The target is a PH domain-containing protein from Stenotrophomonas.

Target sequence: MTTKLTREELDQWLQDLALRMKPEAETALAGDIAEIVAGEVEVIEPRVAMVDFDHFHDQVSSLIEELACVGAGKADEPTAR

Starting antibody Fv, with its heavy (HC) and light (LC) chains each numbered sequentially: VH: QVQLVQSGAEVKKTGSSVKVSCKASGYTLNSYFVHWVRQAPGQALEWMGHFNLKKSEAKYNDKFKGRVTLTVDRSMSTAYMELSSLRSEDTAMYYCKTLYKKQEYWGQGTMVTVSS VL: DIVMTQSPDSLAVSLGERATINCKSSQSLYKPRLRLNLLTWYQQKPGQPPKLLIYWASRRFSGVPDRFSGSGSGTDFTLTISSLQAEDVAVYYCQNTNKKPKTFGQGTKVEIK

This is the structural model for those sequences.
Amino acid sequence: MTTKLTREELDQWLQDLALRMKPEAETALAGDIAEIVAGEVEVIEPRVAMVDFDHFHDQVSSLIEELACVGAGKADEPTAR
Amino acid sequence: QVQLVQSGAEVKKTGSSVKVSCKASGYTLNSYFVHWVRQAPGQALEWMGHFNLKKSEAKYNDKFKGRVTLTVDRSMSTAYMELSSLRSEDTAMYYCKTLYKKQEYWGQGTMVTVSS
Amino acid sequence: DIVMTQSPDSLAVSLGERATINCKSSQSLYKPRLRLNLLTWYQQKPGQPPKLLIYWASRRFSGVPDRFSGSGSGTDFTLTISSLQAEDVAVYYCQNTNKKPKTFGQGTKVEIK
């Protein structure tokens, strides 16, 4: 069994990921940002406790949105269908 | 001011190699990836691969694996694509692309013509 | 490899009218871990390199006019130009950006009717 992170350790990992990725978002394409983050998520996901799963993925989604918008004009989102 | 400048057109014989350069001008090449895409005349775009500047490693479209080598000279802010064992179907416009400051930059293209 | 199929291969649309381009992938482009559809749209005018329009299926890239929108999920995607302008005459490509190789569709040529 893979040792699970505590919520505090998970949040630290997410914060560290955000700090690493924000400078990279200045030089990565949007599709590349998703690929990079997906790779990091794949490595850590087995260590995410079941009770933290929704929190983890919500935070990953928020990070991706933040990275897509940093340093550039707002990307307009099409109307929902 | 910020741009990617590619080397000039090439006329090559089948069986030879070509090396296309892609120089970042107006900034130091510090993108996360440099992508290479080609387009045969009148045909669709084709992704060849990318070079990851953070890991210093390349990933290739398996169609080209063994014939394509992607490299970067950081001191010259220049990416290179080398295609070996050229065939007539390799006749295409070759592009490099990267992102800088949340803008997408493409080189002007390098026409490579392969004939017997 | 994920096969990307566009329809139609070409279309002619009157100025100010709606143009609709469809793109279908042979495998899902939805990445559950990210809650994103990793599909990209490009515009290419003759003699020019492609220009990024839409990423993640529905997000307009910086500087892209509001008349361009993307929609769809999974394997079925649509690019819509709500009011075609003369400068929109181009070939449009969808691209799988979910899995390598990052394959392109065959392109859709948009012309003025």

All structures and binding effects here come from computation, not measurement.

## HC L99D with LC L34F/R35N

In the starting design, our first parent, HC L99 rests against target T27, A28 and L29. LC L34 touches target A34, V37, A38 and I64, while LC R35 meets target H57 and forms a salt bridge with D58. This variant is predicted to bind about as strongly as the parent, which stays.

The pose shifts. HC D99 hydrogen-bonds to the target's L29 backbone, LC F34 reaches toward target V60 and S61, and LC N35 makes no lasting contact. Gains and losses may cancel.

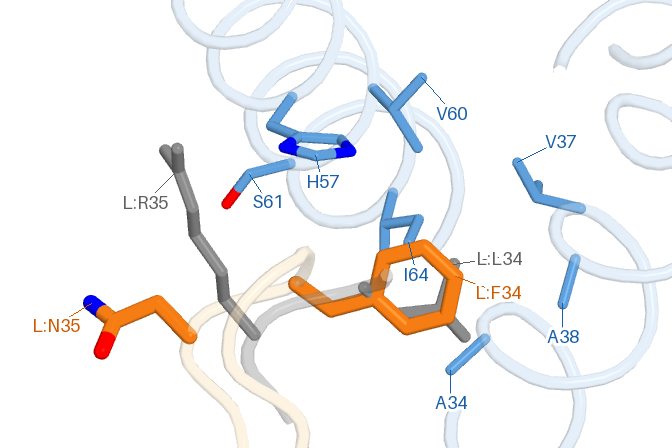
LC L34F/R35N near target A34, A38, H57 and I64, with old side chains in gray, new ones in orange and target residues in blue. These views use one predicted model apiece and draw its polar contacts as dashes; the text goes by what most predictions agree on, which may be fewer bonds.

## HC S56D

HC S56, in CDR-H2, has no steady contact with the target. With aspartate there, the computed verdict is essentially no change, and the parent stays. The new side chain finds no partner either, probably because it sits too far away.

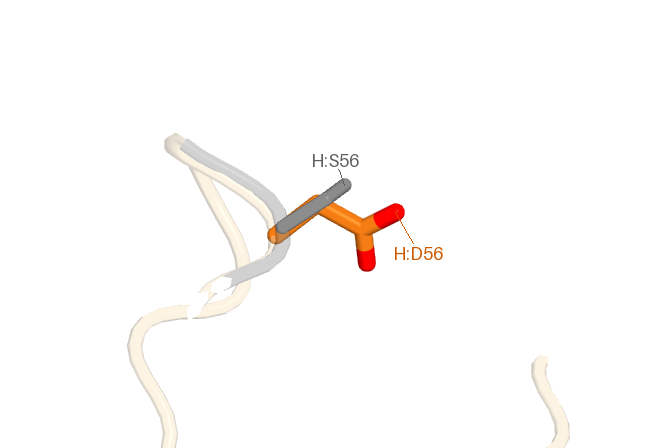
HC S56D, with no target residue close enough to draw.

## HC L99D/Y100H with LC R33K

In CDR-H3, HC L99 lies against target T27, A28 and L29, and HC Y100 grazes target E26. LC R33 contacts target V41, E45 and the H57 backbone. According to the prediction, this variant binds far better than the parent, and it becomes the new parent.

HC D99 hydrogen-bonds to the target's L29 backbone, which leucine's side chain cannot do, though it sits near the like-charged target D32. HC H100 only brushes target T27, and LC K33 retains a salt bridge to target E45. A better-seated CDR-H3 could explain the gain, but no mutation is isolated, and HC L99D also appeared in the neutral first variant.

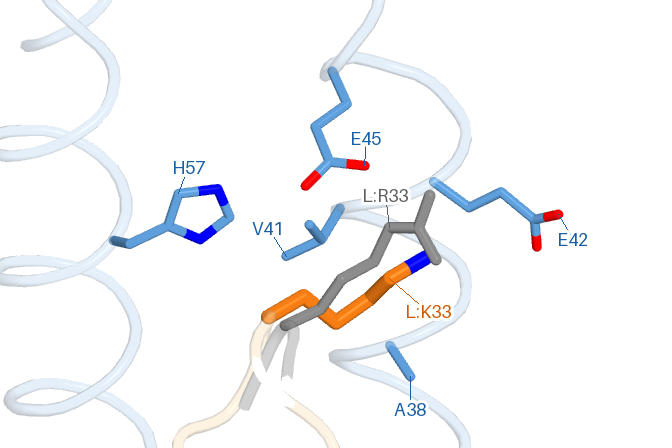
LC R33K beside target V41, E42, E45 and H57.

## HC S56D on the new parent

HC S56 is still clear of the target. From what the model says, HC S56D likely has little effect on binding, so it is not kept. The aspartate again has no stable contact.

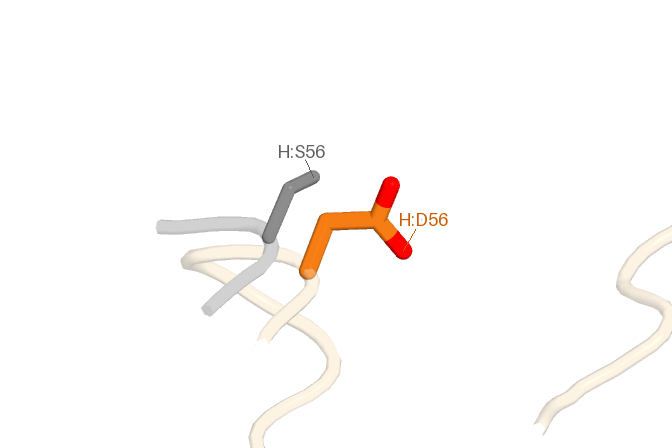
HC S56D in the new parent, with no target residue near enough to show.

## HC Y32K

HC Y32, in CDR-H1, lies against target E24 and I36. The complex bearing HC Y32K is predicted to be much looser than the parent's, and the mutation is dropped.

Lysine forms a salt bridge with target E24 but loses I36, and HC D99 loses touch with target A28. An exposed charge pair is apparently a poor trade for a ring covering nonpolar surface.

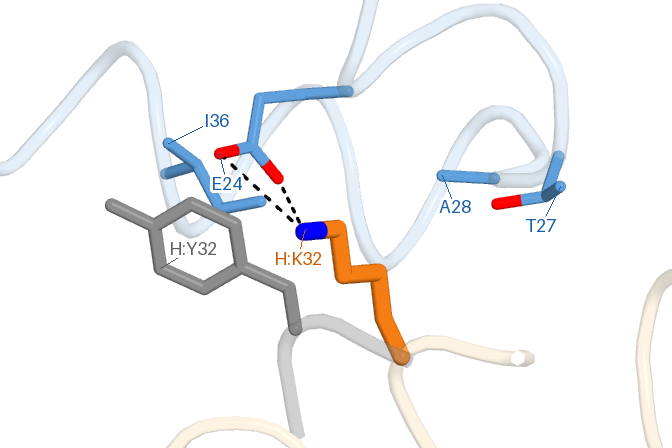
HC Y32K among target E24, T27, A28 and I36.

## LC K31N

LC K31, in CDR-L1, touches target A38 and has no acidic partner. Versus the parent, LC K31N is predicted to bind better, and it is carried forward.

Asparagine only skims target A38. Nearby, LC R35 gains a salt bridge to target D54, while LC K33 loses its own to target E45. Removing an unpaired charge from this basic loop may help it settle, though the contacts give no clear explanation.

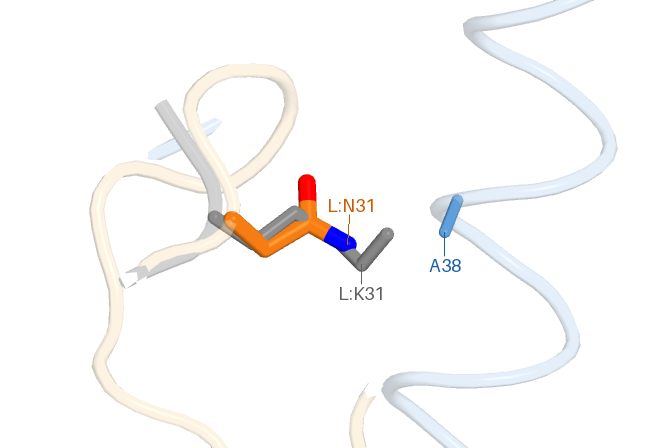
LC K31N next to target A38.

## HC Y32L with LC R59E/R60N

HC Y32 covers target E24 and I36. In CDR-L2, LC R59 pairs with target E65, and LC R60 just reaches target E77. The variant is expected to bind about as strongly as the parent, which is retained.

HC L32 touches target E24, A28 and D32, while neither new LC residue holds a contact. LC W56 now leans on target E65. Leucine may preserve enough nonpolar cover, and the lost salt bridge seems dispensable in this combination.

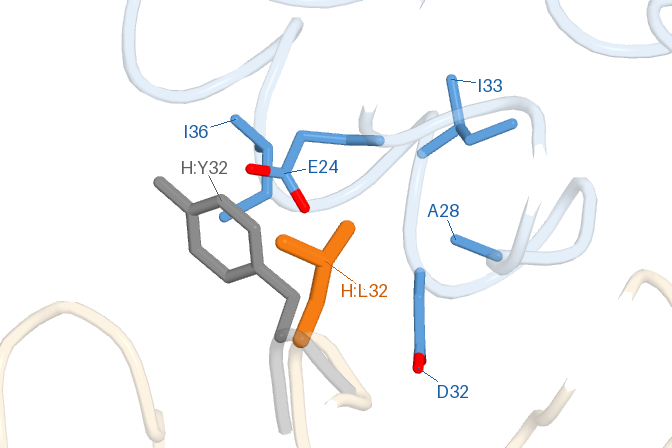
HC Y32L near target E24, A28, D32 and I36.

## HC Y32I with LC L38V/Y55L

Again HC Y32 starts against target E24 and I36. LC L38 touches target A34, and the framework residue LC Y55 contacts target A30 and hydrogen-bonds to D76. If these mutations are introduced, the predicted verdict is severe impairment, so the parent stays.

HC I32 still reaches target E24 and I36 and adds A28, but LC V38 loses contact and LC L55 only grazes target A30 and G31. HC K102 also loses part of its hold. Smaller side chains may leave gaps, though the blame cannot be assigned to one.

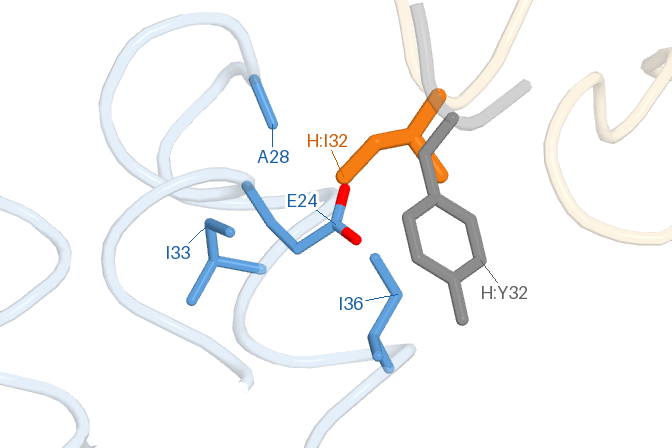
HC Y32I beside target E24, A28, I33 and I36.

## LC L36N

LC L36, in CDR-L1, sits against target I64. According to the prediction, the LC L36N variant binds better than the parent, and it takes over as parent.

Asparagine exchanges that hydrophobic contact for a hydrogen bond to target E65. LC K33 regains its salt bridge with target E45, and LC R35 adds a hydrogen bond to the target's D54 backbone. An amide probably suits this spot beside a carboxylate, especially as LC L34 and LC W56 still cover target I64.

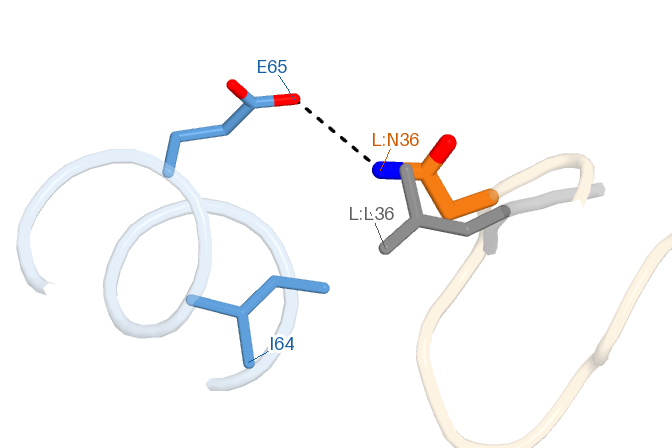
LC L36N alongside target I64 and E65.

## HC Y32F/D99E with LC R35P

HC Y32 touches target E24 and I36, HC D99 bonds to the target's L29 backbone, and LC R35 forms salt bridges with target D54 and D58. From what the model says, this combination likely diminishes binding greatly, and it is discarded.

No reliable bound arrangement emerges, so there are no new contacts to read. Proline removes a charge and constrains the loop, while the longer glutamate may spoil a backbone hydrogen bond, but these explanations remain conjecture.

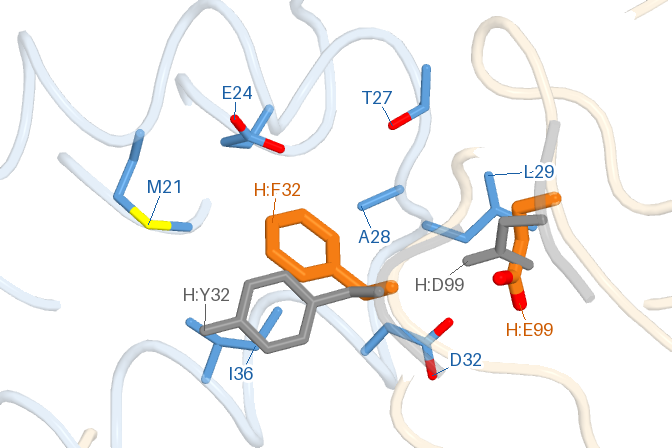
HC Y32F/D99E with target E24, T27, A28, L29, D32 and I36.

## HC N30T with LC K33R/K100P

HC N30 lightly touches target T27. LC K33 contacts target V41, E42, E45 and H57, and LC K100, in CDR-L3, pairs with target E35. The resulting complex is predicted to be looser than the parent's, so the parent stands.

LC R33 keeps the lysine's partners, while HC T30 and LC P100 make no steady contact. HC K59 picks up a salt bridge to target E35. Losing LC K100 to a rigid proline is a plausible cause, though it is not tested alone.

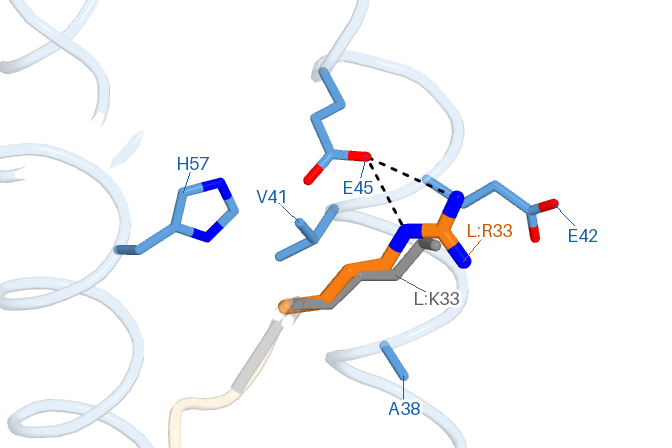
LC K33R near target V41, E42, E45 and H57.

## HC Q103M

HC Q103, in CDR-H3, makes glancing contact with target L29 and D76. Versus the parent, HC Q103M is computed to bind about equally well and is not adopted. Methionine merely brushes target L29, probably burying too little surface to matter.

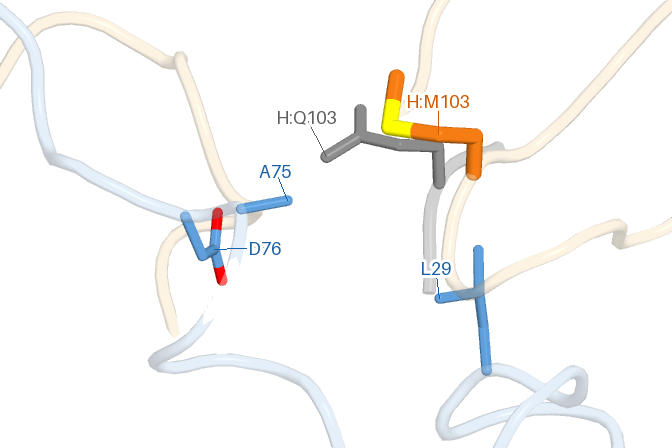
HC Q103M near target L29, A75 and D76.

## LC Y55D

In the current parent, LC Y55 rests on target A30 and A68. The aspartate variant is predicted to bind about as strongly, so tyrosine stays.

LC D55 keeps target A30 and hydrogen-bonds to the G31 backbone. LC W56 and LC R59 add bonds to the backbone of target A30 and A68, respectively. These polar contacts may offset the missing ring.

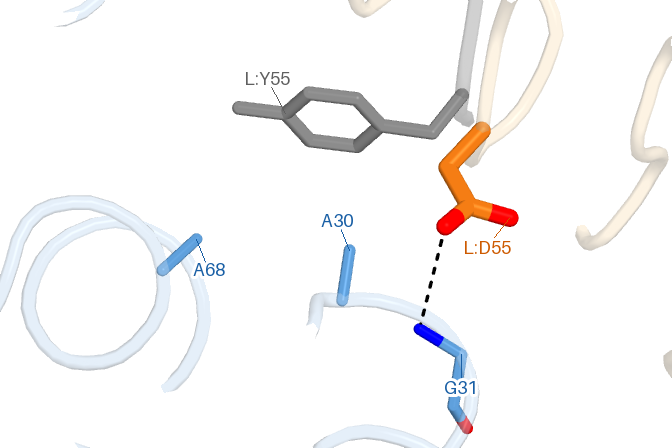
LC Y55D beside target A30, G31 and A68.

## LC R35Y

LC R35 forms salt bridges with target D54 and D58, bonds to the D54 backbone and lies against H57. If tyrosine is introduced, the computed verdict is a large impairment, and the parent is kept.

LC Y35 hydrogen-bonds to target D58 and touches S61, but a neutral ring cannot replace the salt bridges. LC R35N was tolerated in the first variant, with other mutations and before the target D54 pairing arose, so the cost may reflect both tyrosine's bulk and this parent's greater reliance on arginine.

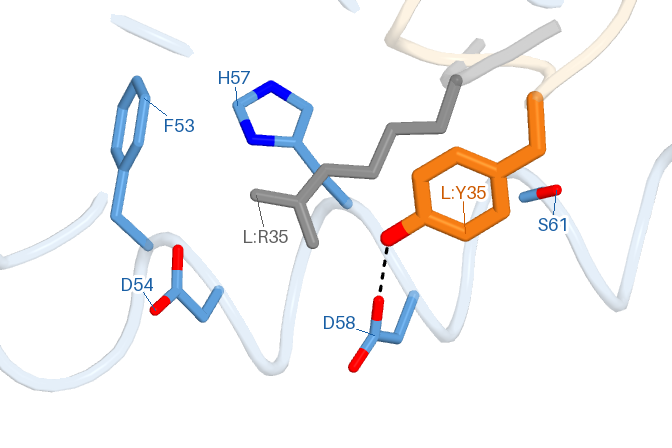
LC R35Y among target D54, H57, D58 and S61.

## HC K102L

HC K102, in CDR-H3, hydrogen-bonds to the backbone of target A25, T27, A28, L67, A68 and V70, and touches E26, L29 and G71. According to the prediction, HC K102L binds far worse than the parent, and it is rejected.

The variant cannot be placed on the target with confidence. Lysine's ammonium group probably anchors the loop among backbone carbonyls where target helices end, a role leucine cannot fill.

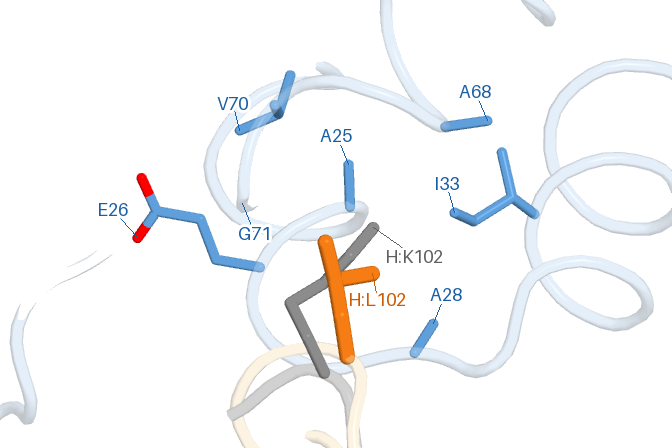
HC K102L with target A25, E26, A28, A68, V70 and G71.

## What the target wants

The best design combines HC L99D/Y100H with LC K31N/R33K/L36N. It is predicted to bind far better than the starting antibody, with a confidently modelled interface.

Final sequence: VH: QVQLVQSGAEVKKTGSSVKVSCKASGYTLNSYFVHWVRQAPGQALEWMGHFNLKKSEAKYNDKFKGRVTLTVDRSMSTAYMELSSLRSEDTAMYYCKTDHKKQEYWGQGTMVTVSS VL: DIVMTQSPDSLAVSLGERATINCKSSQSLYNPKLRNNLLTWYQQKPGQPPKLLIYWASRRFSGVPDRFSGSGSGTDFTLTISSLQAEDVAVYYCQNTNKKPKTFGQGTKVEIK

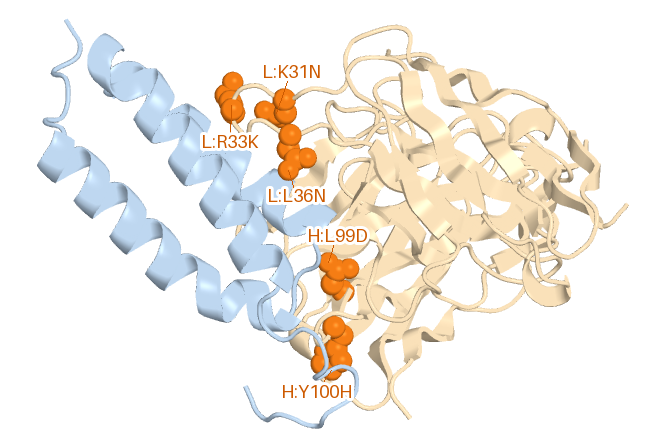
The whole final complex, with the target in pale blue, the binder in pale orange and side chains that differ from the start as orange spheres.

The predictions favor positive charges with well-placed partners: above all HC K102 among the target's backbone carbonyls and LC R35 at target D54 and D58. Lysine at LC 33 meets target E45, and LC K100 and LC K102 meet target E35. Neutral asparagine is preferred at LC 31, where lysine was unpaired, and at LC 36, where it bonds to target E65. Aspartate at HC 99 engages the target's L29 backbone, though its benefit is never isolated.

Nonpolar cover completes the modelled interface, with HC Y32 and HC F33 over target I36, and LC L34 and LC W56 around target I64. HC 56 and HC 103 offer little with the residues tried, and LC 55 tolerates aspartate. The predictions argue against lysine at HC 32, leucine at HC 102 and tyrosine at LC 35, and more tentatively against prolines in the contacting LC loops or shrinking several packing residues at once.